# Side-chain swaps in an antibody Fv designed against CutA

The target was the divalent-cation tolerance protein CutA from the TACK group.

Target sequence: MLWVCKVGLKIIYTTIGRDDAREFARKLVDGGLAACVNIVDIHSVYRWEGSIYSEDESLLIIKVSEEVFNKTYKYILENHPYELPELLVISPDKVFEKYEDWVINSCTYE

Starting Fv, numbered sequentially along each chain: VH: QVQLQQSGPGLVKPSGTLSLTCAVSGASITDEDSLSWVRQSPGRGLEWIGGIQLDGITRYSPSLKSRVTMSVDQPKNQFSLHLTSVTAADTAVYYCARLHEETVYWGQGTLVTVSS VL: DIQLTQSPSSLSVSVGDRVTITCRASQAIDDDLAWYQQKPGKAPKLLLYAVDTLASGVPSRFSGSGSGTDFTLTISSLQPEDFATYYCQHNSYYVFFGGGTKVEIK

Backbone model:
Amino acid sequence: MLWVCKVGLKIIYTTIGRDDAREFARKLVDGGLAACVNIVDIHSVYRWEGSIYSEDESLLIIKVSEEVFNKTYKYILENHPYELPELLVISPDKVFEKYEDWVINSCTYE
Amino acid sequence: QVQLQQSGPGLVKPSGTLSLTCAVSGASITDEDSLSWVRQSPGRGLEWIGGIQLDGITRYSPSLKSRVTMSVDQPKNQFSLHLTSVTAADTAVYYCARLHEETVYWGQGTLVTVSS
Amino acid sequence: DIQLTQSPSSLSVSVGDRVTITCRASQAIDDDLAWYQQKPGKAPKLLLYAVDTLASGVPSRFSGSGSGTDFTLTISSLQPEDFATYYCQHNSYYVFFGGGTKVEIK
């Protein structure tokens, strides 16, 4: 609807091996596909093919403009080293305006 | 019933400030309202300038944001537009608008000419 | 930023004609797509929102469709009061308008 304010960014959660995390994050930022990527050391516990696994990996918290989001999502699908990557998209209800502006201006569409 | 009445000068000198006010009658401005300014230049289509909500949240068109401010005067039931450092490219018909629920209320339009 | 390209920019038609106006977004957008009618000297009037939802008081001869990048406004049988300029509009973080389509008497 005309002039209804919308949030201008999305957050993507994905997990990746610790050895790959920094390079993958850097490529996203260098390519204008993310404004910022937080890298968090995590322990993951999950069931796979009847067995329970416990692994050390990294969580990437990716901040990206709404305008660039589809390109970023596609890039991650095509370049993620996992066969079945975790890819969760979160739409914030509210964002601090100056941070939102910074995210939007830090992403490139072209 | 609900009416938006615009006021402000129709002639502004280059490098000056364009200032317009929109007075709302027949309803009070509430935190459920989206208040905006739109302009339309001769031979061009509609251009959104920006919007403001009662809680102070503003959003401005990126091409204009360095020169535009908006405000709401809730006691007077009015909202305003200021556009600084104007040039001939800012000559346009200016509209205020109020989105309330699923209805868009428009002001009558003000032709603002930027000329020496 | 998103650009909305309307086509045609103008058309000449007769009363009773079926009229189709298109709006193409420079990238895929959601369903926050609205259509406005504007007559000379008047403010725009909301016709449709959310792609295909008629605004209050708008006749059923107006309809909307589309998704992704391609959106359409249709007037099933043009009436004399429908000669006007039509604009599409999308909002995300910012608000964007199409360039307009002028519907004139043939």

All structures and effects were computed, and none was measured experimentally.

## VL CDR3 and the neighbouring VH surface

Step 1 swapped V to K at position 95 of VL, in CDR3, where the valine only grazed target L2 and W3. The swap was predicted to destabilize the complex. No reliable binding mode emerged, possibly because a long, charged side chain suited these hydrophobic neighbours poorly. The starting Fv remained the working design.

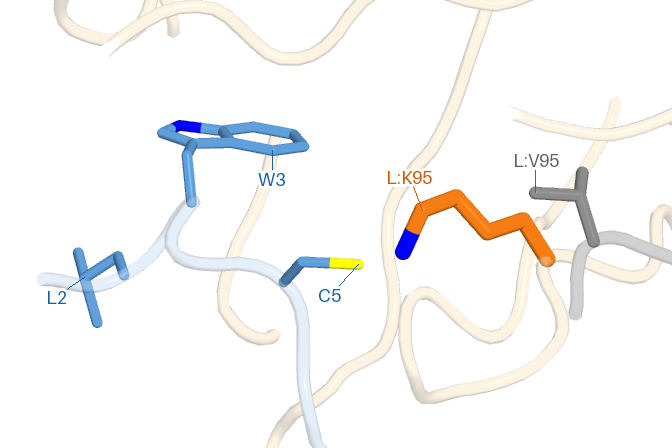
VL V to K at position 95 near target L2, W3 and C5, with the old side chain gray, the new one orange and target residues blue. In every panel, a dashed line is a polar contact in that particular model; only those that persist from model to model count as bonds in the text.

Step 2 combined S to Y at position 36 of VH with Q to E at position 89 and Y to W at position 93 of VL. VH S36 had rested on target W3, and VL Q89 had hydrogen-bonded to the target L2 backbone. VL Y93 had contacted target G8, E100, D101 and I104. The variant ranked lower and was dropped. It could not be placed with confidence; crowding by either larger ring or burial of the new charge could have been responsible.

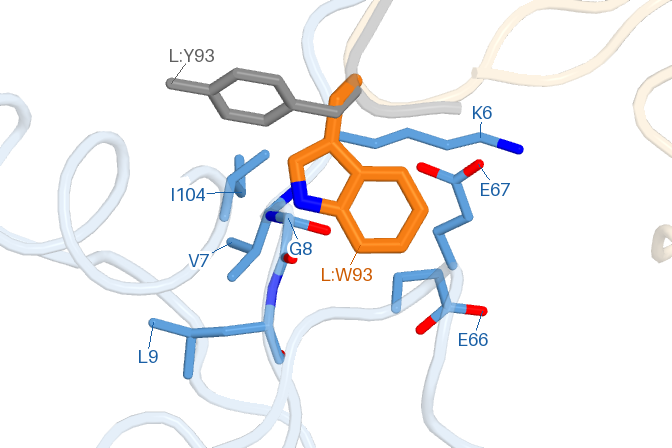
VL Y to W at position 93, overlaid on the earlier pose near target V7, G8, E67 and I104.

Step 3 swapped I to F at position 57 of VH, a CDR2 site in marginal contact with target C5 and E97. This was predicted to strengthen binding, and the variant became the working design. The pose shifted, and the ring lay against target V4 and K6. VH Q53 gained a hydrogen bond and VH D55 a salt bridge to target K6, while VH W48 moved from target W3 to V4. These gains apparently outweighed the bonds lost between VH R59 and target E100 and between VL D1 and target E67.

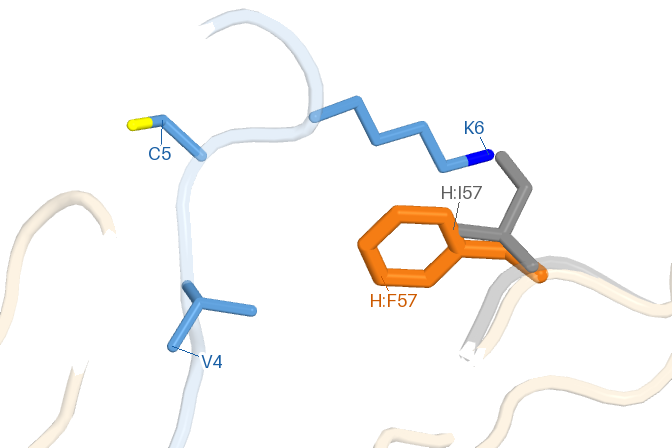
VH I to F at position 57, shown in the new pose with target V4, C5 and K6.

Step 4 made two VL swaps, D to Y at position 32 and Q to E at position 89. The aspartate had touched target W3, and the glutamine had hydrogen-bonded to the target M1 backbone. The pair underperformed in silico and was not kept. VL Y32 met target K6, and VL E89 bonded to the backbone of target M1 and L2. However, the pose moved and target K6 lost its bonds to VH Q53 and D55, which may have cost more than was gained.

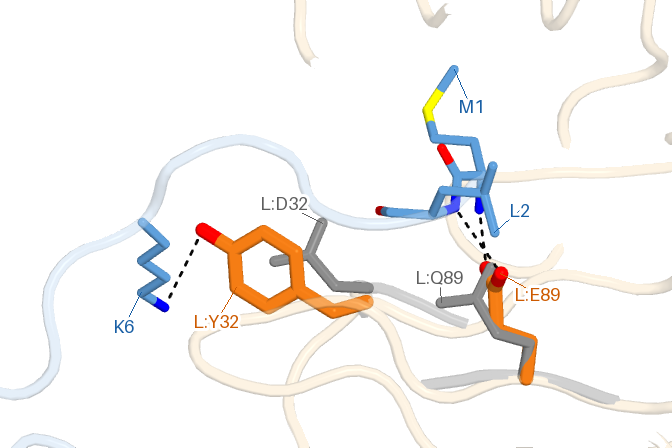
VL Q to E at position 89 and D to Y at position 32, shown in the new pose with target M1, L2 and K6.

Step 5 swapped S to M at position 34, A to D at position 97 and E to W at position 102, all in VH. The serine had brushed target L2 and W3, the alanine had brushed L2, and the glutamate had lain against M1. The predicted effect was strongly negative, and the swaps were discarded. No dependable pose was found, suggesting that the space around the target's N-terminus could not take this mix of bulk and charge.

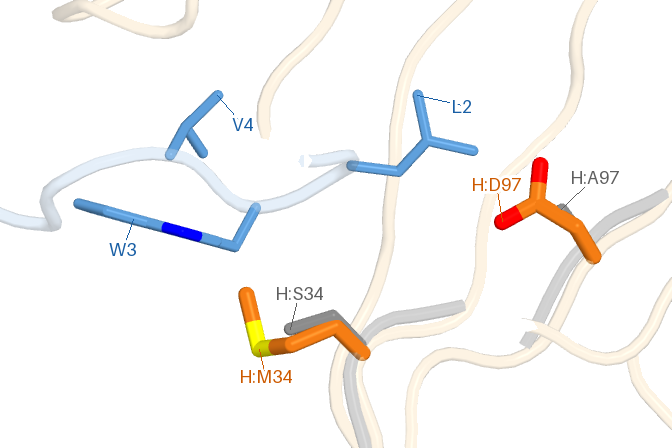
VH S to M at position 34 and A to D at position 97, overlaid on the earlier pose near target L2, W3 and V4.

Step 6 swapped Y to E at position 93 of VL. The tyrosine had contacted target C5, V7, G8 and I104 and hydrogen-bonded to E100. The swap was predicted to weaken binding, so tyrosine stayed. Glutamate reached only target V7, and new VH contacts with target E66 and N70 came with losses elsewhere. Removing the ring's broad surface and placing an acid near target E100 were the likely costs.

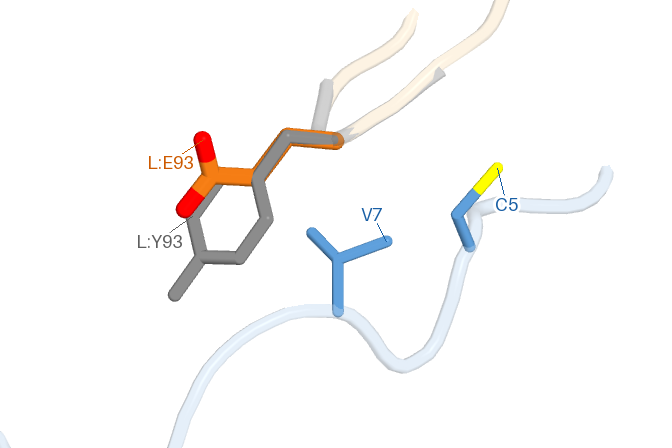
VL Y to E at position 93, shown in the new pose with target C5 and V7.

## VL CDR1 and the nearby framework

Step 7 swapped A to Y at position 28 and D to K at position 32 of VL, where the old residues had touched target K71 and W3, respectively. The pair was predicted to stabilize the complex and was carried forward. VL Y28 spread over target V68, K71 and Y109, with a main-chain hydrogen bond to Y109, and VL K32 bonded to the target E66 backbone. The larger surface and a positive charge near target E66 and E67 could both have helped, but neither swap was tested alone.

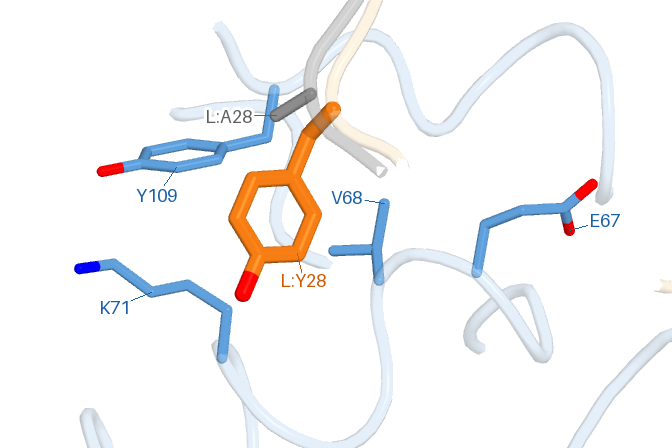
VL A to Y at position 28, shown in the new pose with target E67, V68, K71 and Y109.

Step 8 swapped Y to N at position 49 of VL, a framework residue lying against target M1. The predicted effect was about neutral, and the working design kept tyrosine. Asparagine still touched target M1 and added a hydrogen bond to its backbone, perhaps offsetting the lost ring.

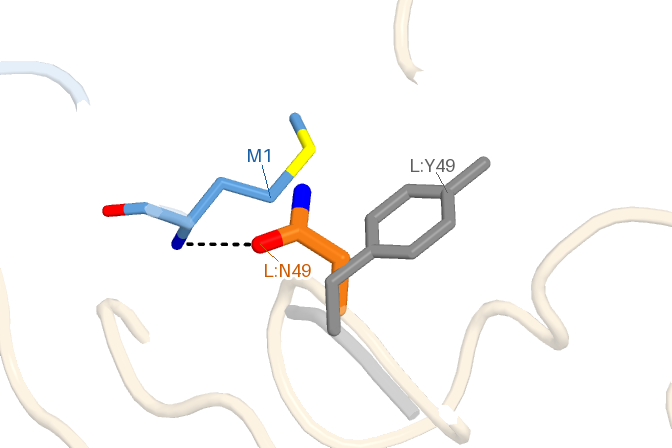
VL Y to N at position 49 beside target M1.

## VH CDR2 and the surrounding loops

Step 9 paired F to L at position 57 of VH with K to Y at position 32 of VL. The phenylalanine had covered target V4 and K6, and the lysine had bonded to the target E66 backbone. The variant ranked far lower and was set aside. Without a trustworthy structure, the effects of losing the VH ring and the VL charge could not be separated.

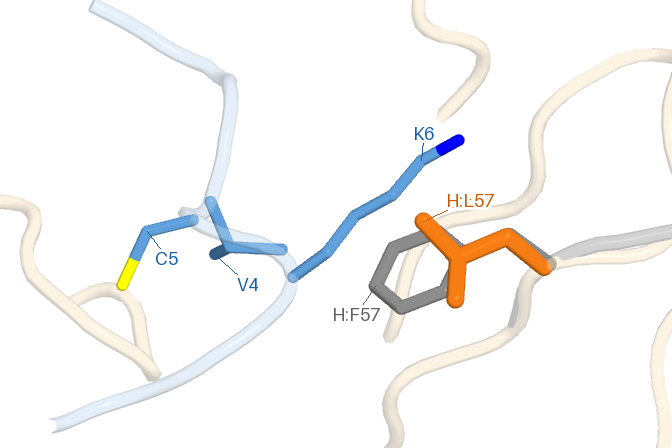
VH F to L at position 57, overlaid on the earlier pose near target V4, C5 and K6.

Step 10 repeated F to L at position 57 of VH, beside target V4 and K6, now with S to E at position 92 of VL. The serine had touched target E67 and shared a main-chain hydrogen bond with target C5. This pair was predicted to destabilize the complex greatly and was rejected. Its placement was uncertain, but repulsion from target E67 may have compounded the loss of the ring.

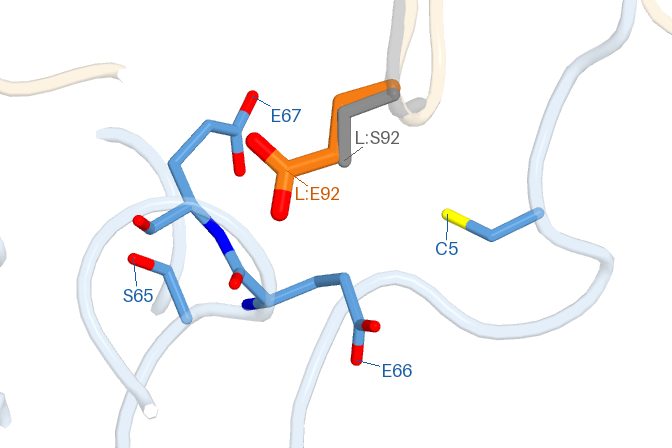
VL S to E at position 92, overlaid on the earlier pose near target C5, E66 and E67.

Step 11 swapped D to Y at position 55 of VH, where the aspartate had formed a salt bridge with target K6. The variant underperformed by a wide margin in silico and was dropped. It gave no convincing pose, consistent with a need for a small acidic partner beside that lysine.

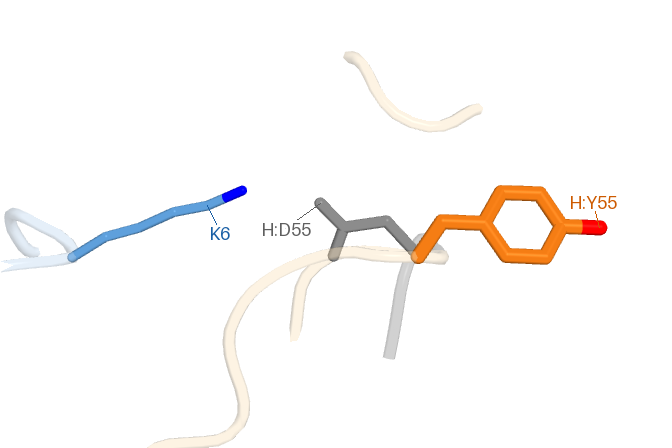
VH D to Y at position 55, overlaid on the earlier pose near target K6.

Step 12 swapped Q to R at position 53, R to I at position 59 and L to I at position 99 of VH. The glutamine had hydrogen-bonded to target K6, and the arginine to the backbone of C5 and K6. The leucine had sat against target M1 and W3. The set was predicted to weaken binding severely and was not adopted. The complex could not be modelled reliably. Plausible causes included repulsion from target K6, lost backbone bonds and a poorer fit of the β-branched side chains.

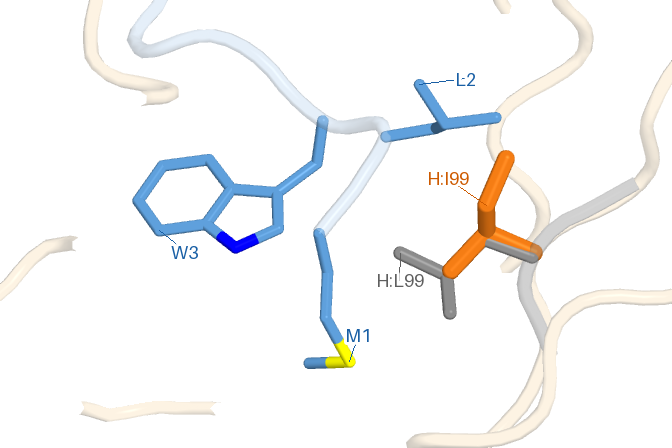
VH L to I at position 99, overlaid on the earlier pose near target M1, L2 and W3.

Step 13 swapped F to I at position 57 of VH, returning the starting residue to the site that contacted target V4 and K6. The predicted effect was large and negative, so phenylalanine stayed. No credible pose remained. This lone swap suggested that the working design relied on the flat ring, which also fitted the results with leucine.

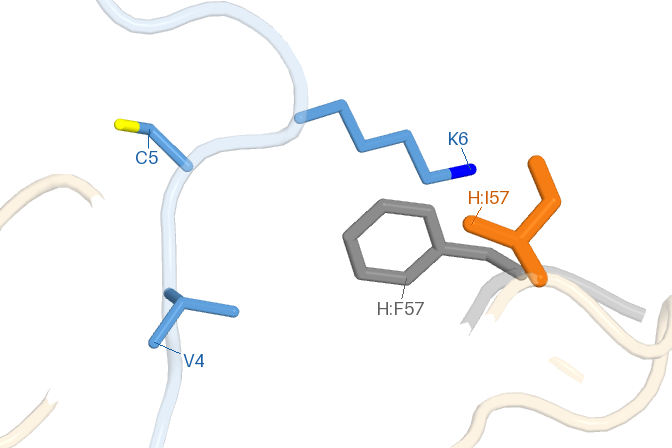
VH F to I at position 57, overlaid on the earlier pose near target V4, C5 and K6.

## VL CDR1 and CDR3

Step 14 swapped A to L at position 34 of VL, where alanine had made only slight contact with target M1. The variant ranked much lower and was discarded. Leucine found no lasting target contact. Although VL N91 gained target W3, VH V38 and W106 lost target L2, and VL L46 lost target M1. The extra bulk probably disturbed the pocket between VH and VL.

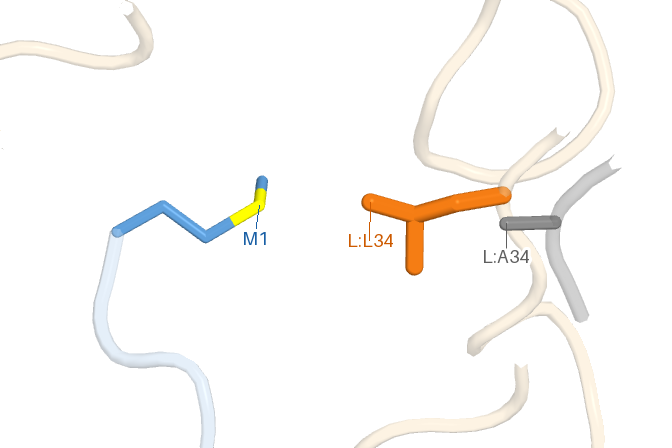
VL A to L at position 34 beside target M1.

Step 15 swapped D to N at position 30, S to N at position 92 and Y to F at position 93 of VL. The aspartate had hydrogen-bonded to target N70, and the serine had contacted target C5 and E67. The tyrosine had lain among target C5, V7, G8 and I104 while bonding to E100. The variant outperformed the working design in silico and replaced it.

VL N30 bonded through its backbone to target E67, VL N92 kept the serine's contacts, and VL F93 kept the ring's packing without the hydrogen bond. VL I29 gained target E67, VH S36 gained target L2, and VL K32 exchanged target E66 for W3. Removing a negative charge near target E67 may have helped, though no single swap could be credited.

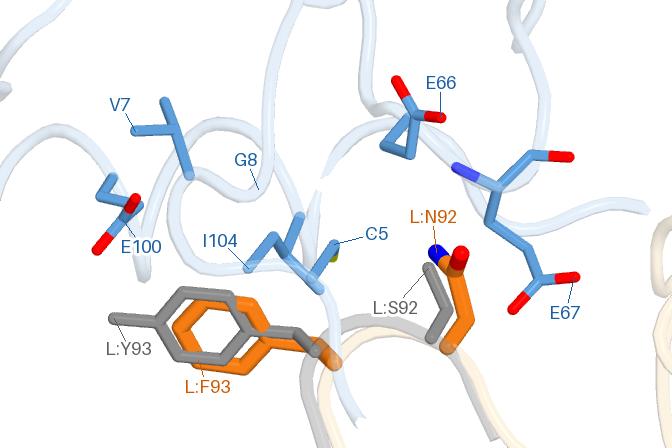
VL Y to F at position 93 and S to N at position 92 with target C5, V7, G8, E67, E100 and I104.

Step 16 swapped H to R at position 90 of VL, whose histidine had hydrogen-bonded to target E67. The swap was predicted to destabilize the complex substantially and was not kept. Arginine formed a salt bridge with target E67 and VL K32 formed one with target E66, while VL N92 lost its contact with E67. These contacts did not explain so large a drop.

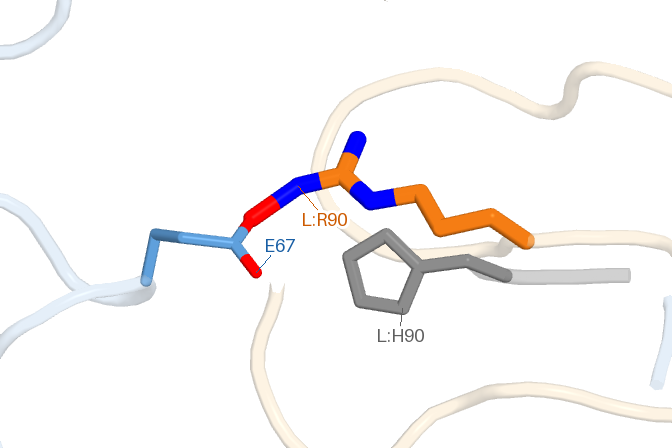
VL H to R at position 90 beside target E67.

Step 17 combined F to Y at position 57 of VH with I to V at position 29 of VL. The phenylalanine had rested on target V4 and K6, and the isoleucine on target E67. The pair ranked far lower and was dropped. VH Y57 stayed against target K6 and bonded to its backbone but lost V4, and VL V29 scarcely reached target E67. Reduced packing at either site may have outweighed the new hydrogen bonds.

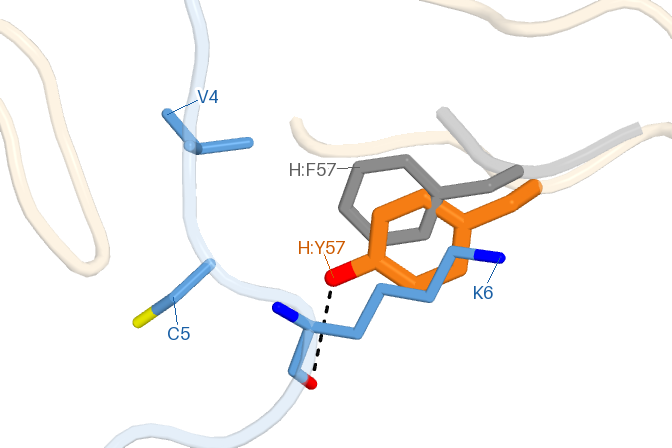
VH F to Y at position 57 with target V4, C5 and K6.

Step 18 swapped N to D at position 30, N to Y at position 92 and F to Y at position 93 of VL. Both asparagines had contacted target E67, the second also bonding to the C5 backbone, and the phenylalanine had touched target C5, V7, G8, E100 and I104. The set was predicted to weaken binding greatly and was rejected. It yielded no reliable pose. Because the variant differed from the step 7 design only at VL position 92, tyrosine there was the likely cause, perhaps by crowding target E67.

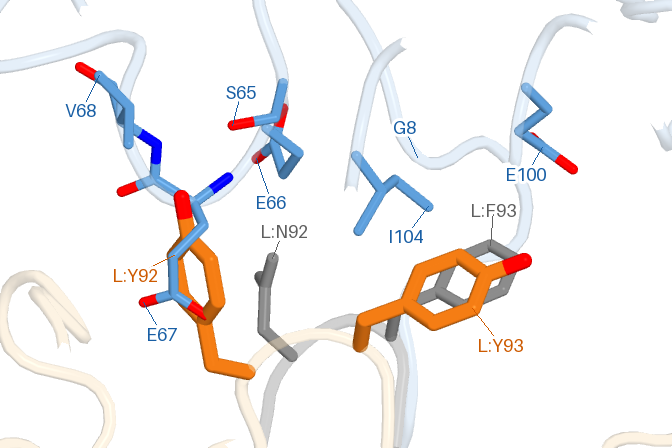
VL F to Y at position 93 and N to Y at position 92, overlaid on the earlier pose near target G8, E66, E67, E100 and I104.

## The whole interface

The best design came from step 15 and ranked far higher than the starting Fv. It carried VH F57 together with VL Y28, N30, K32, N92 and F93.

Final sequence: VH: QVQLQQSGPGLVKPSGTLSLTCAVSGASITDEDSLSWVRQSPGRGLEWIGGIQLDGFTRYSPSLKSRVTMSVDQPKNQFSLHLTSVTAADTAVYYCARLHEETVYWGQGTLVTVSS VL: DIQLTQSPSSLSVSVGDRVTITCRASQYINDKLAWYQQKPGKAPKLLLYAVDTLASGVPSRFSGSGSGTDFTLTISSLQPEDFATYYCQHNNFYVFFGGGTKVEIK

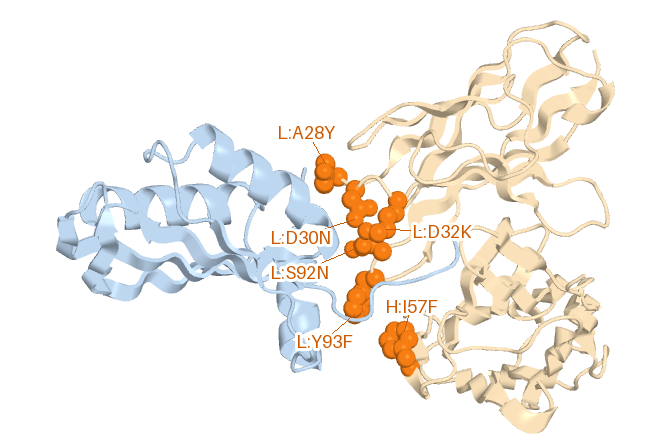
The final complex, with the target pale blue, the binder pale orange and side chains that differ from the start as orange spheres.

The predictions favored an Fv that held the target's N-terminal loop between VH and VL. Target M1, L2 and W3 sat against the hydrophobic side chains of VH V38, L99 and W106 and VL L46 and Y49, while the amides of VL Q89 and N91 bonded to the loop's backbone. Target V4 and K6 were best served by phenylalanine at VH 57, supported by an acid at VH 55 and hydrogen bonds from VH Q53 and R59. Toward the target's helices, the favored design had aromatic rings at VL 28 and 93 and placed VL I29, N30, H90 and N92 around target E67.

The predictions disfavored leucine at VL 34, tyrosine at VL 92 or VH 55, and isoleucine at VH 57. Leucine and tyrosine at VH 57 also fared poorly, though they were tried only alongside other swaps. Every variant that introduced a charged residue into VL CDR3 ranked lower, even when the new residue formed a salt bridge.